Changing a nanobody against a DUF433 protein

The target was a DUF433 domain-containing protein from Chloroflexota.

Target sequence: MGASTMLGMPAAVDVPLRTEDGVIRVGRSRVTLDAVIADFHGGASPEEIARHYSALHVSDVYLVIGYYLRNQADIDAYIDAQERLAADARRRYEADHPNDPLRERLIAALAEKRNPGG

Starting nanobody, numbered sequentially along its chain: QVQLQESGGGLVQAGGSLRLSCAASERISGVLAWGWFRQGPGKEREFAAAIMLVPGSTYYADSVKGRFTISRDNDKNTVYLQMNSLKPDDTAVYYCAAGVIINELLLPRAEEYDYWGQGTQVTVSS

This is the structural model for those sequences.
Amino acid sequence: MGASTMLGMPAAVDVPLRTEDGVIRVGRSRVTLDAVIADFHGGASPEEIARHYSALHVSDVYLVIGYYLRNQADIDAYIDAQERLAADARRRYEADHPNDPLRERLIAALAEKRNPGG
Amino acid sequence: QVQLQESGGGLVQAGGSLRLSCAASERISGVLAWGWFRQGPGKEREFAAAIMLVPGSTYYADSVKGRFTISRDNDKNTVYLQMNSLKPDDTAVYYCAAGVIINELLLPRAEEYDYWGQGTQVTVSS
């Protein structure tokens, strides 16, 4: 059974999203799916989003928003999972670094330089 | 309570094809990946294929790449594994699994999956 080449039409356009280490990004840019969806929820048009993120082509923004509107439950679940992962990572970092000794020394040294022997 | 049920297993001659199905009894809230694992006679369970629901990317173990295709239906309650050019080494119990996985590097790790089917036997005769 061969492919249907008689129609001469291209296949459906792929969504310009790629996953890299659990982060979904738009096109060939570093802009995340999360960032585009956040701007969309804030009321930005695709044109405004493309101006905000100069690495994005406006056509890709339209495709991503269209994809989101057809897959809201899955994409909202992805965003929630990303936010939980980020919160857990921050919590672990704060638990392992309650005080940065070098940062404390730098702060103290700068404070003494500003208020020498009073 | 969510249950995964595999079907489509059976006996097939080498070079043949089978299509496995995995149906969830209801949509699983928060699930972002579906996978297939298999366990051959005297072997450890191993990863075969997975699909991430966002953005729909598919992933395969090297041993099945090019011969197996994972896909899902539009309602996302059923995933399929099309197995072509089957070899005796593909003989195994095939397990369907689902989980909240967003990092593709974790897809081969069985411990990342929260829901499992009971398995379906695939036997490939020479």

All structures and binding effects described here were predicted, not measured.

1. The first candidate changed the binder by V54→I/I102→V and scored below the starting design, which remained the parent. In CDR2, V54 had rested against target I24, D74 and I75; the larger isoleucine also reached Y67 and N71, while binder L53 lost its contact with target D74. In CDR3, the smaller V102 kept target Y78 but exchanged A81 and Q82 for L85. Either change may have disturbed the hydrophobic fit.

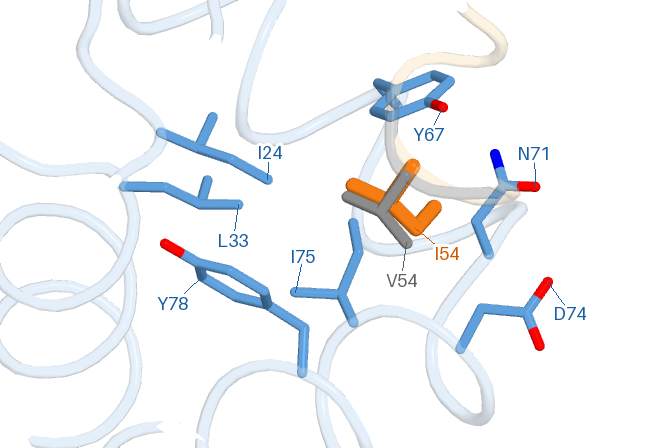
V54→I, with the old side chain gray, the new one orange, and target residues including I24, Y67, D74 and I75 blue. Dashes in these pictures mark polar contacts in a single prediction; some don't hold up in repeat predictions, and the text doesn't count them.

2. With V54→A/E104→L, predicted affinity decreased sharply, and the binder could not be placed reliably. Alanine offered less surface to target I24 and I75, and leucine could not make the hydrogen bonds that binder E104 had formed with the backbone of target D21 and G22. Either loss could have mattered.

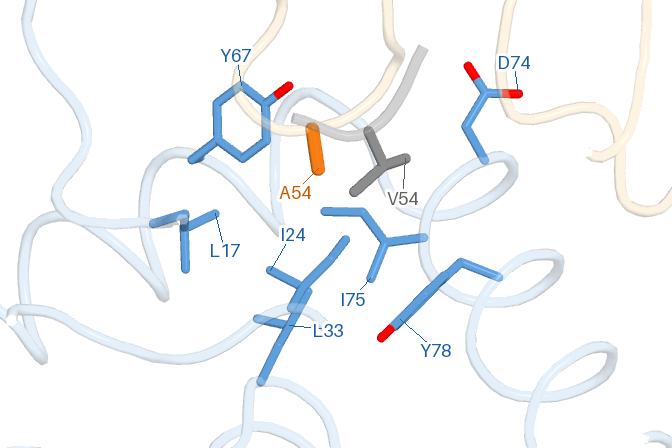
V54→A beside target I24, Y67, D74 and I75.

3. G30→H/Y59→N/I102→V/E104→R scored far below the parent and gave no dependable complex. The changes added bulk where binder G30 had grazed target A77, shortened the side chain facing target Y78, and reversed a charge beside target D21. Removing repulsion between binder E104 and that aspartate might have helped, but any benefit was hidden in this combination. Binder Y59 had made no consistent contact.

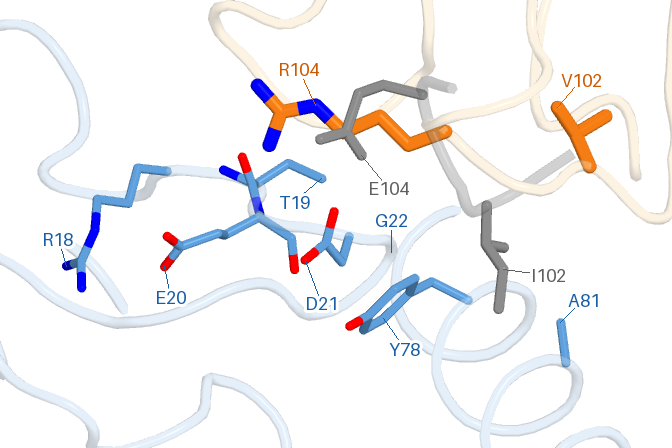
I102→V/E104→R laid onto the parent's pose, with target D21, G22, Y78 and A81.

4. P55→Q/I102→V brought a large decrease in predicted affinity. Binder P55 had touched target L17; glutamine instead met I24 and hydrogen-bonded to T19. Binder V102 retained only target Y78. Elsewhere, binder V54 gained a backbone hydrogen bond to target Y67, and binder L53 left target D74. The new hydrogen bonds apparently did not repay the lost packing, perhaps because polar groups must give up bonds to water to form them.

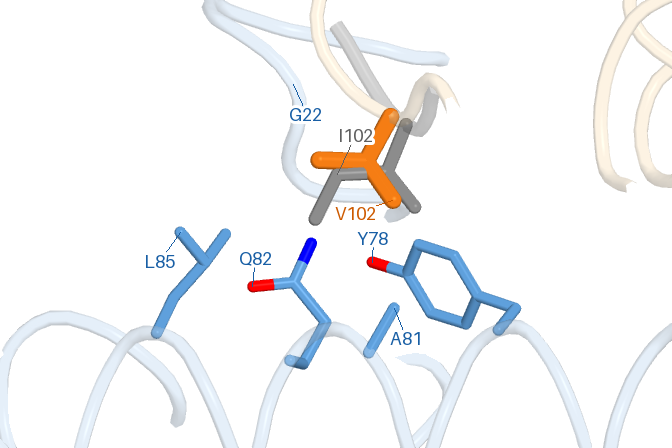
I102→V beside target Y78, A81, Q82 and L85.

5. P55→L/V100→E increased predicted affinity, and this candidate became the parent. Binder L55 extended proline's contact with target L17 to R18, I24 and Y67, a largely hydrophobic patch suited to leucine. Where binder V100 had only brushed target A81, glutamate lay against it and formed a salt bridge with target R84. The binder shifted: its V54 gained target Y78 and a backbone hydrogen bond to Y67, while its L53 and E104 loosened from target D74 and D21, respectively. Both changes plausibly contributed.

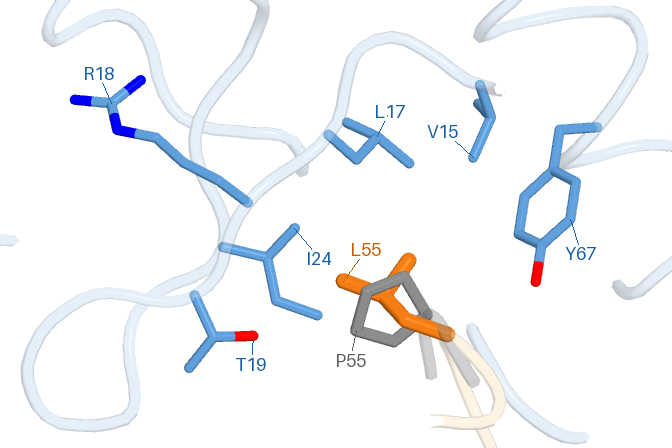
P55→L beside target L17, R18, I24 and Y67.

6. L53→R/L55→W scored far below the new parent, with no reliable binding position. Binder L53 had only skimmed target D74, so a salt bridge from arginine was never assured. Tryptophan may have been too bulky for the space leucine had occupied among target L17, R18, I24 and Y67.

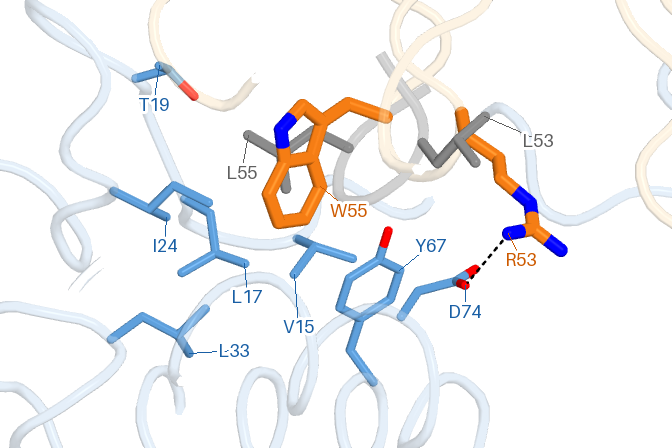
L53→R/L55→W beside target L17, I24, Y67 and D74.

7. After G30→W/L55→W, predicted affinity decreased steeply and the complex was again uncertain. The shared change strengthened the suspicion that tryptophan did not fit the patch around target I24. Still, replacing the tiny CDR1 glycine near target A77 could have caused crowding of its own.

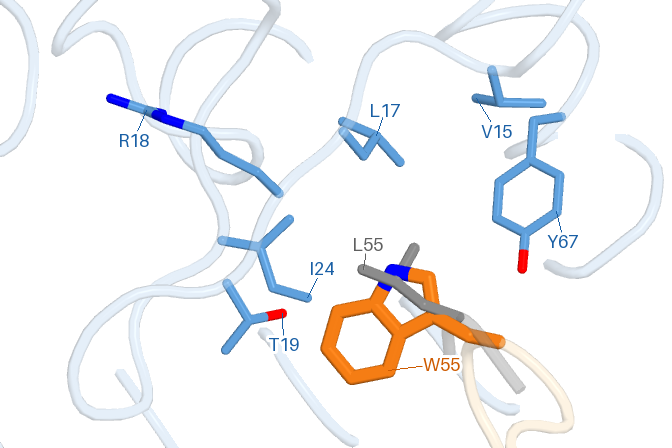
L55→W beside target L17, R18, I24 and Y67.

8. The candidate carrying L32→G/N103→D scored far below the parent. In CDR1, L32 had covered target A77 and Y78, whereas glycine made no lasting contact. Binder N103 had rested on target G22; aspartate only brushed it and D21. The binder moved, and its framework K76 lost a hydrogen bond to target N71 and a salt bridge to target D74. Losing leucine's hydrophobic support on the helix seemed the likelier cause.

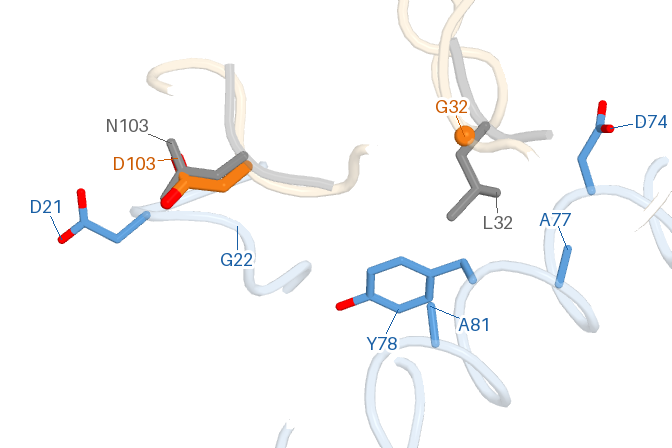
L32→G/N103→D beside target D21, G22, A77 and Y78.

9. Predicted affinity decreased greatly with R27→G/L32→G/L53→F/E100→D, and no trustworthy arrangement emerged. The glycines removed the side chains that had paired with target D74 and covered A77 and Y78. Aspartate kept the charge of binder E100 but had less reach toward target R84, while phenylalanine added bulk near target D74. Several supports were probably weakened together.

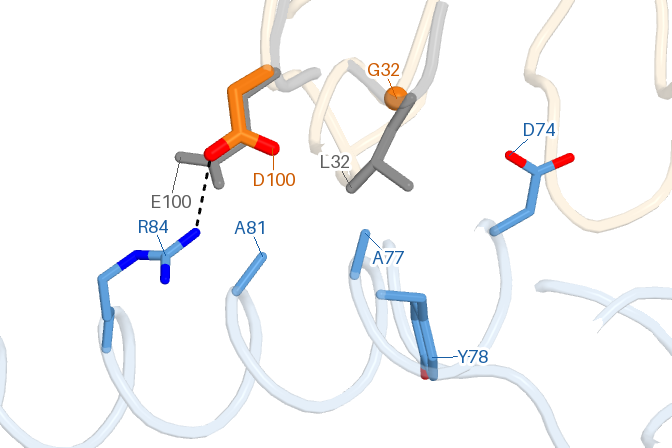
L32→G/E100→D beside target A77, Y78, A81 and R84.

10. G30→N/L32→N/L55→F/N103→Q scored far below the parent, leaving the binder's position unresolved. Binder N32 was close to leucine in size but polar, probably a poor match for target A77 and Y78. Binder F55 brought a rigid ring to the patch around target I24. The changes near target A77 and G22, at binder positions 30 and 103, could also have contributed.

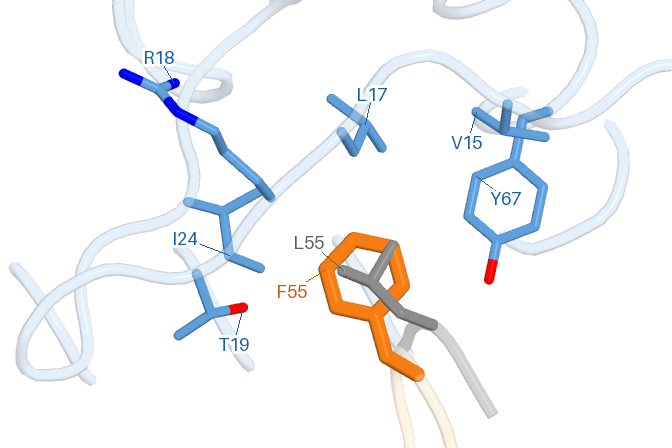
L55→F beside target L17, R18, I24 and Y67.

11. L32→F/E104→T produced a large decrease in predicted affinity and no convincing complex. Binder E104 had made only glancing contact with target T19 and G22, so suspicion fell more on position 32. Phenylalanine was still hydrophobic, suggesting that shape also mattered against target A77 and Y78.

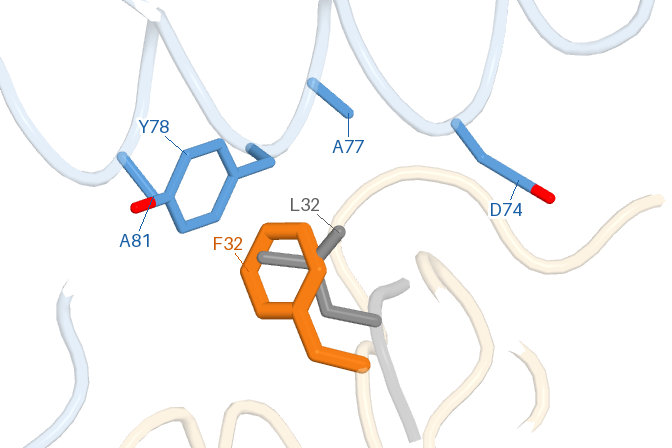
L32→F beside target D74, A77, Y78 and A81.

12. L53→A/V54→I/L55→P/E100→P scored about level with the parent, which was retained. Binder P55 touched only target L17, and binder P100 lost both target A81 and the salt bridge to R84. In exchange, binder A53 settled against target D74, binder I54 packed against target Y67 in place of a backbone hydrogen bond, and binder E104 hydrogen-bonded to the backbone of target D21 and G22, despite the nearby like charge. Gains and losses may have cancelled.

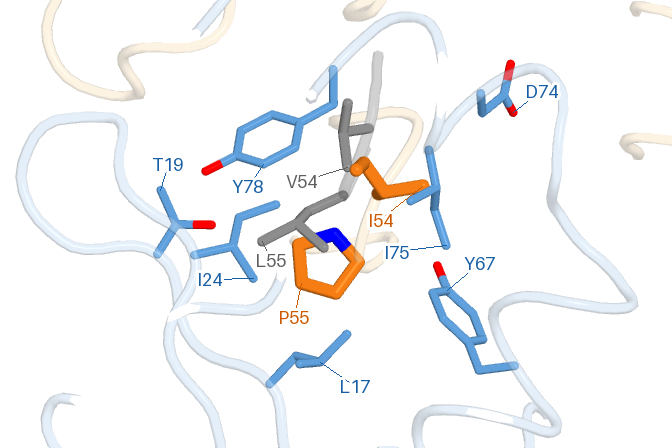
V54→I/L55→P beside target L17, I24, Y67 and I75.

13. With R27→Q/L32→W, the candidate scored far below the parent and could not be positioned with confidence. Neutral glutamine could not preserve binder R27's salt bridge to target D74, and tryptophan may have overfilled leucine's place against target A77 and Y78.

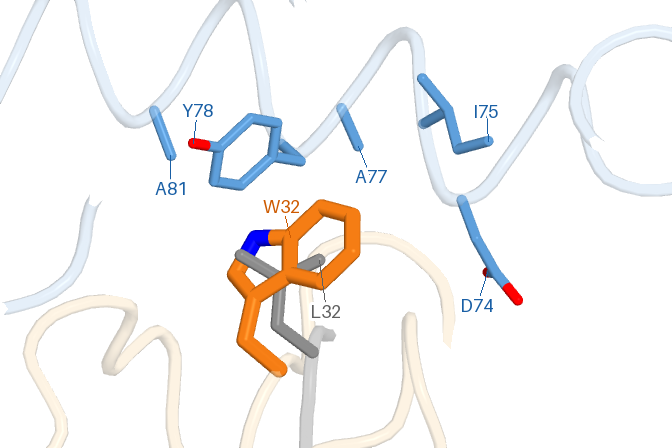
L32→W beside target D74, A77, Y78 and A81.

14. S57→D/I102→L increased predicted affinity, and both changes were carried forward. In the parent, binder I102 had rested only on target Q82; leucine spanned Y78, A81 and Q82. Being the same size but branching farther from the backbone, it may have followed the helix surface better. Binder D57 gained a faint contact with target T19, and as the binder shifted, its N103 eased off target G22. The contacts pointed toward L102, although it was not tested alone.

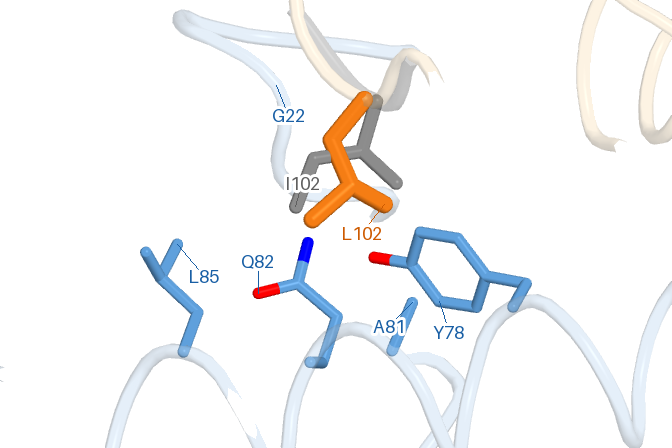
I102→L beside target Y78, A81, Q82 and L85.

15. S29→P/W34→Y/N103→D/E104→P scored above the parent and replaced it. Binder positions 29 and 34 had no consistent target contact before or after. Binder D103 and P104 only grazed target G22, having lost faint contacts with D21 and T19, and the binder shifted again. These contacts did not explain the gain, though the prolines may have steadied their loops.

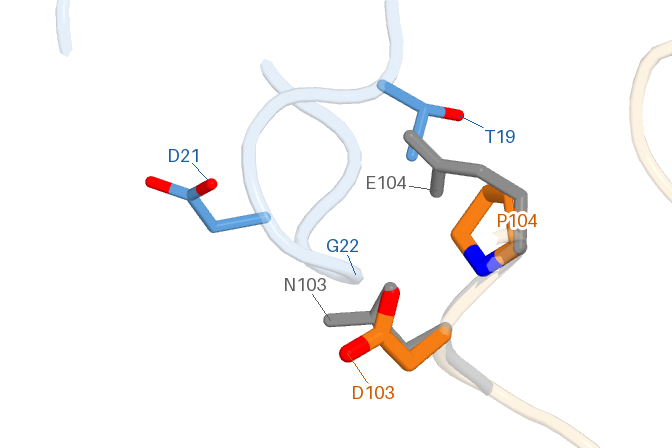
N103→D/E104→P beside target T19, D21 and G22.

Candidate 15 was the best overall, with predicted affinity far above that of the starting design and a confidently modelled interface. It carried S29→P/W34→Y/P55→L/S57→D/V100→E/I102→L/N103→D/E104→P.

Final sequence: QVQLQESGGGLVQAGGSLRLSCAASERIPGVLAYGWFRQGPGKEREFAAAIMLVLGDTYYADSVKGRFTISRDNDKNTVYLQMNSLKPDDTAVYYCAAGEILDPLLLPRAEEYDYWGQGTQVTVSS

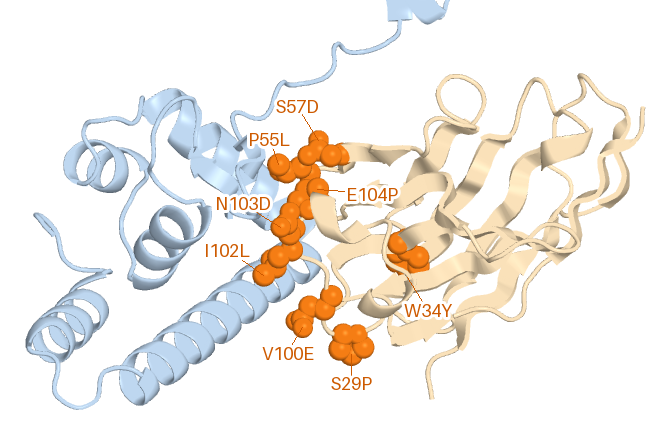
The final complex, with the target pale blue, the binder pale orange, and side chains that differ from the start as orange spheres.

For this target, the predictions favored medium-sized aliphatic side chains at the core of the interface. Binder L32 lay on target A77 and Y78; binder V54 on target I24, D74, I75 and Y78, with a backbone hydrogen bond to Y67; binder L55 on target L17, R18, I24 and Y67; and binder L102 along target Y78, A81, Q82 and L85. Complementary charges completed the site, with binder R27 and framework R72 paired to target D74, and binder E100 to target R84. Binder L55 and E100 were not indispensable, since one combination with proline at both positions held level.

The predictions disfavored candidates with aromatic rings at binder positions 32 or 55, glycine or asparagine at 32, glutamine at 55, alanine at 54, valine at 102, or replacements of R27 or G30. Because every candidate combined changes, these preferences were inferred from patterns. Together they favored keeping the salt bridges and matching the shape of the target's hydrophobic surfaces over simply adding bulk.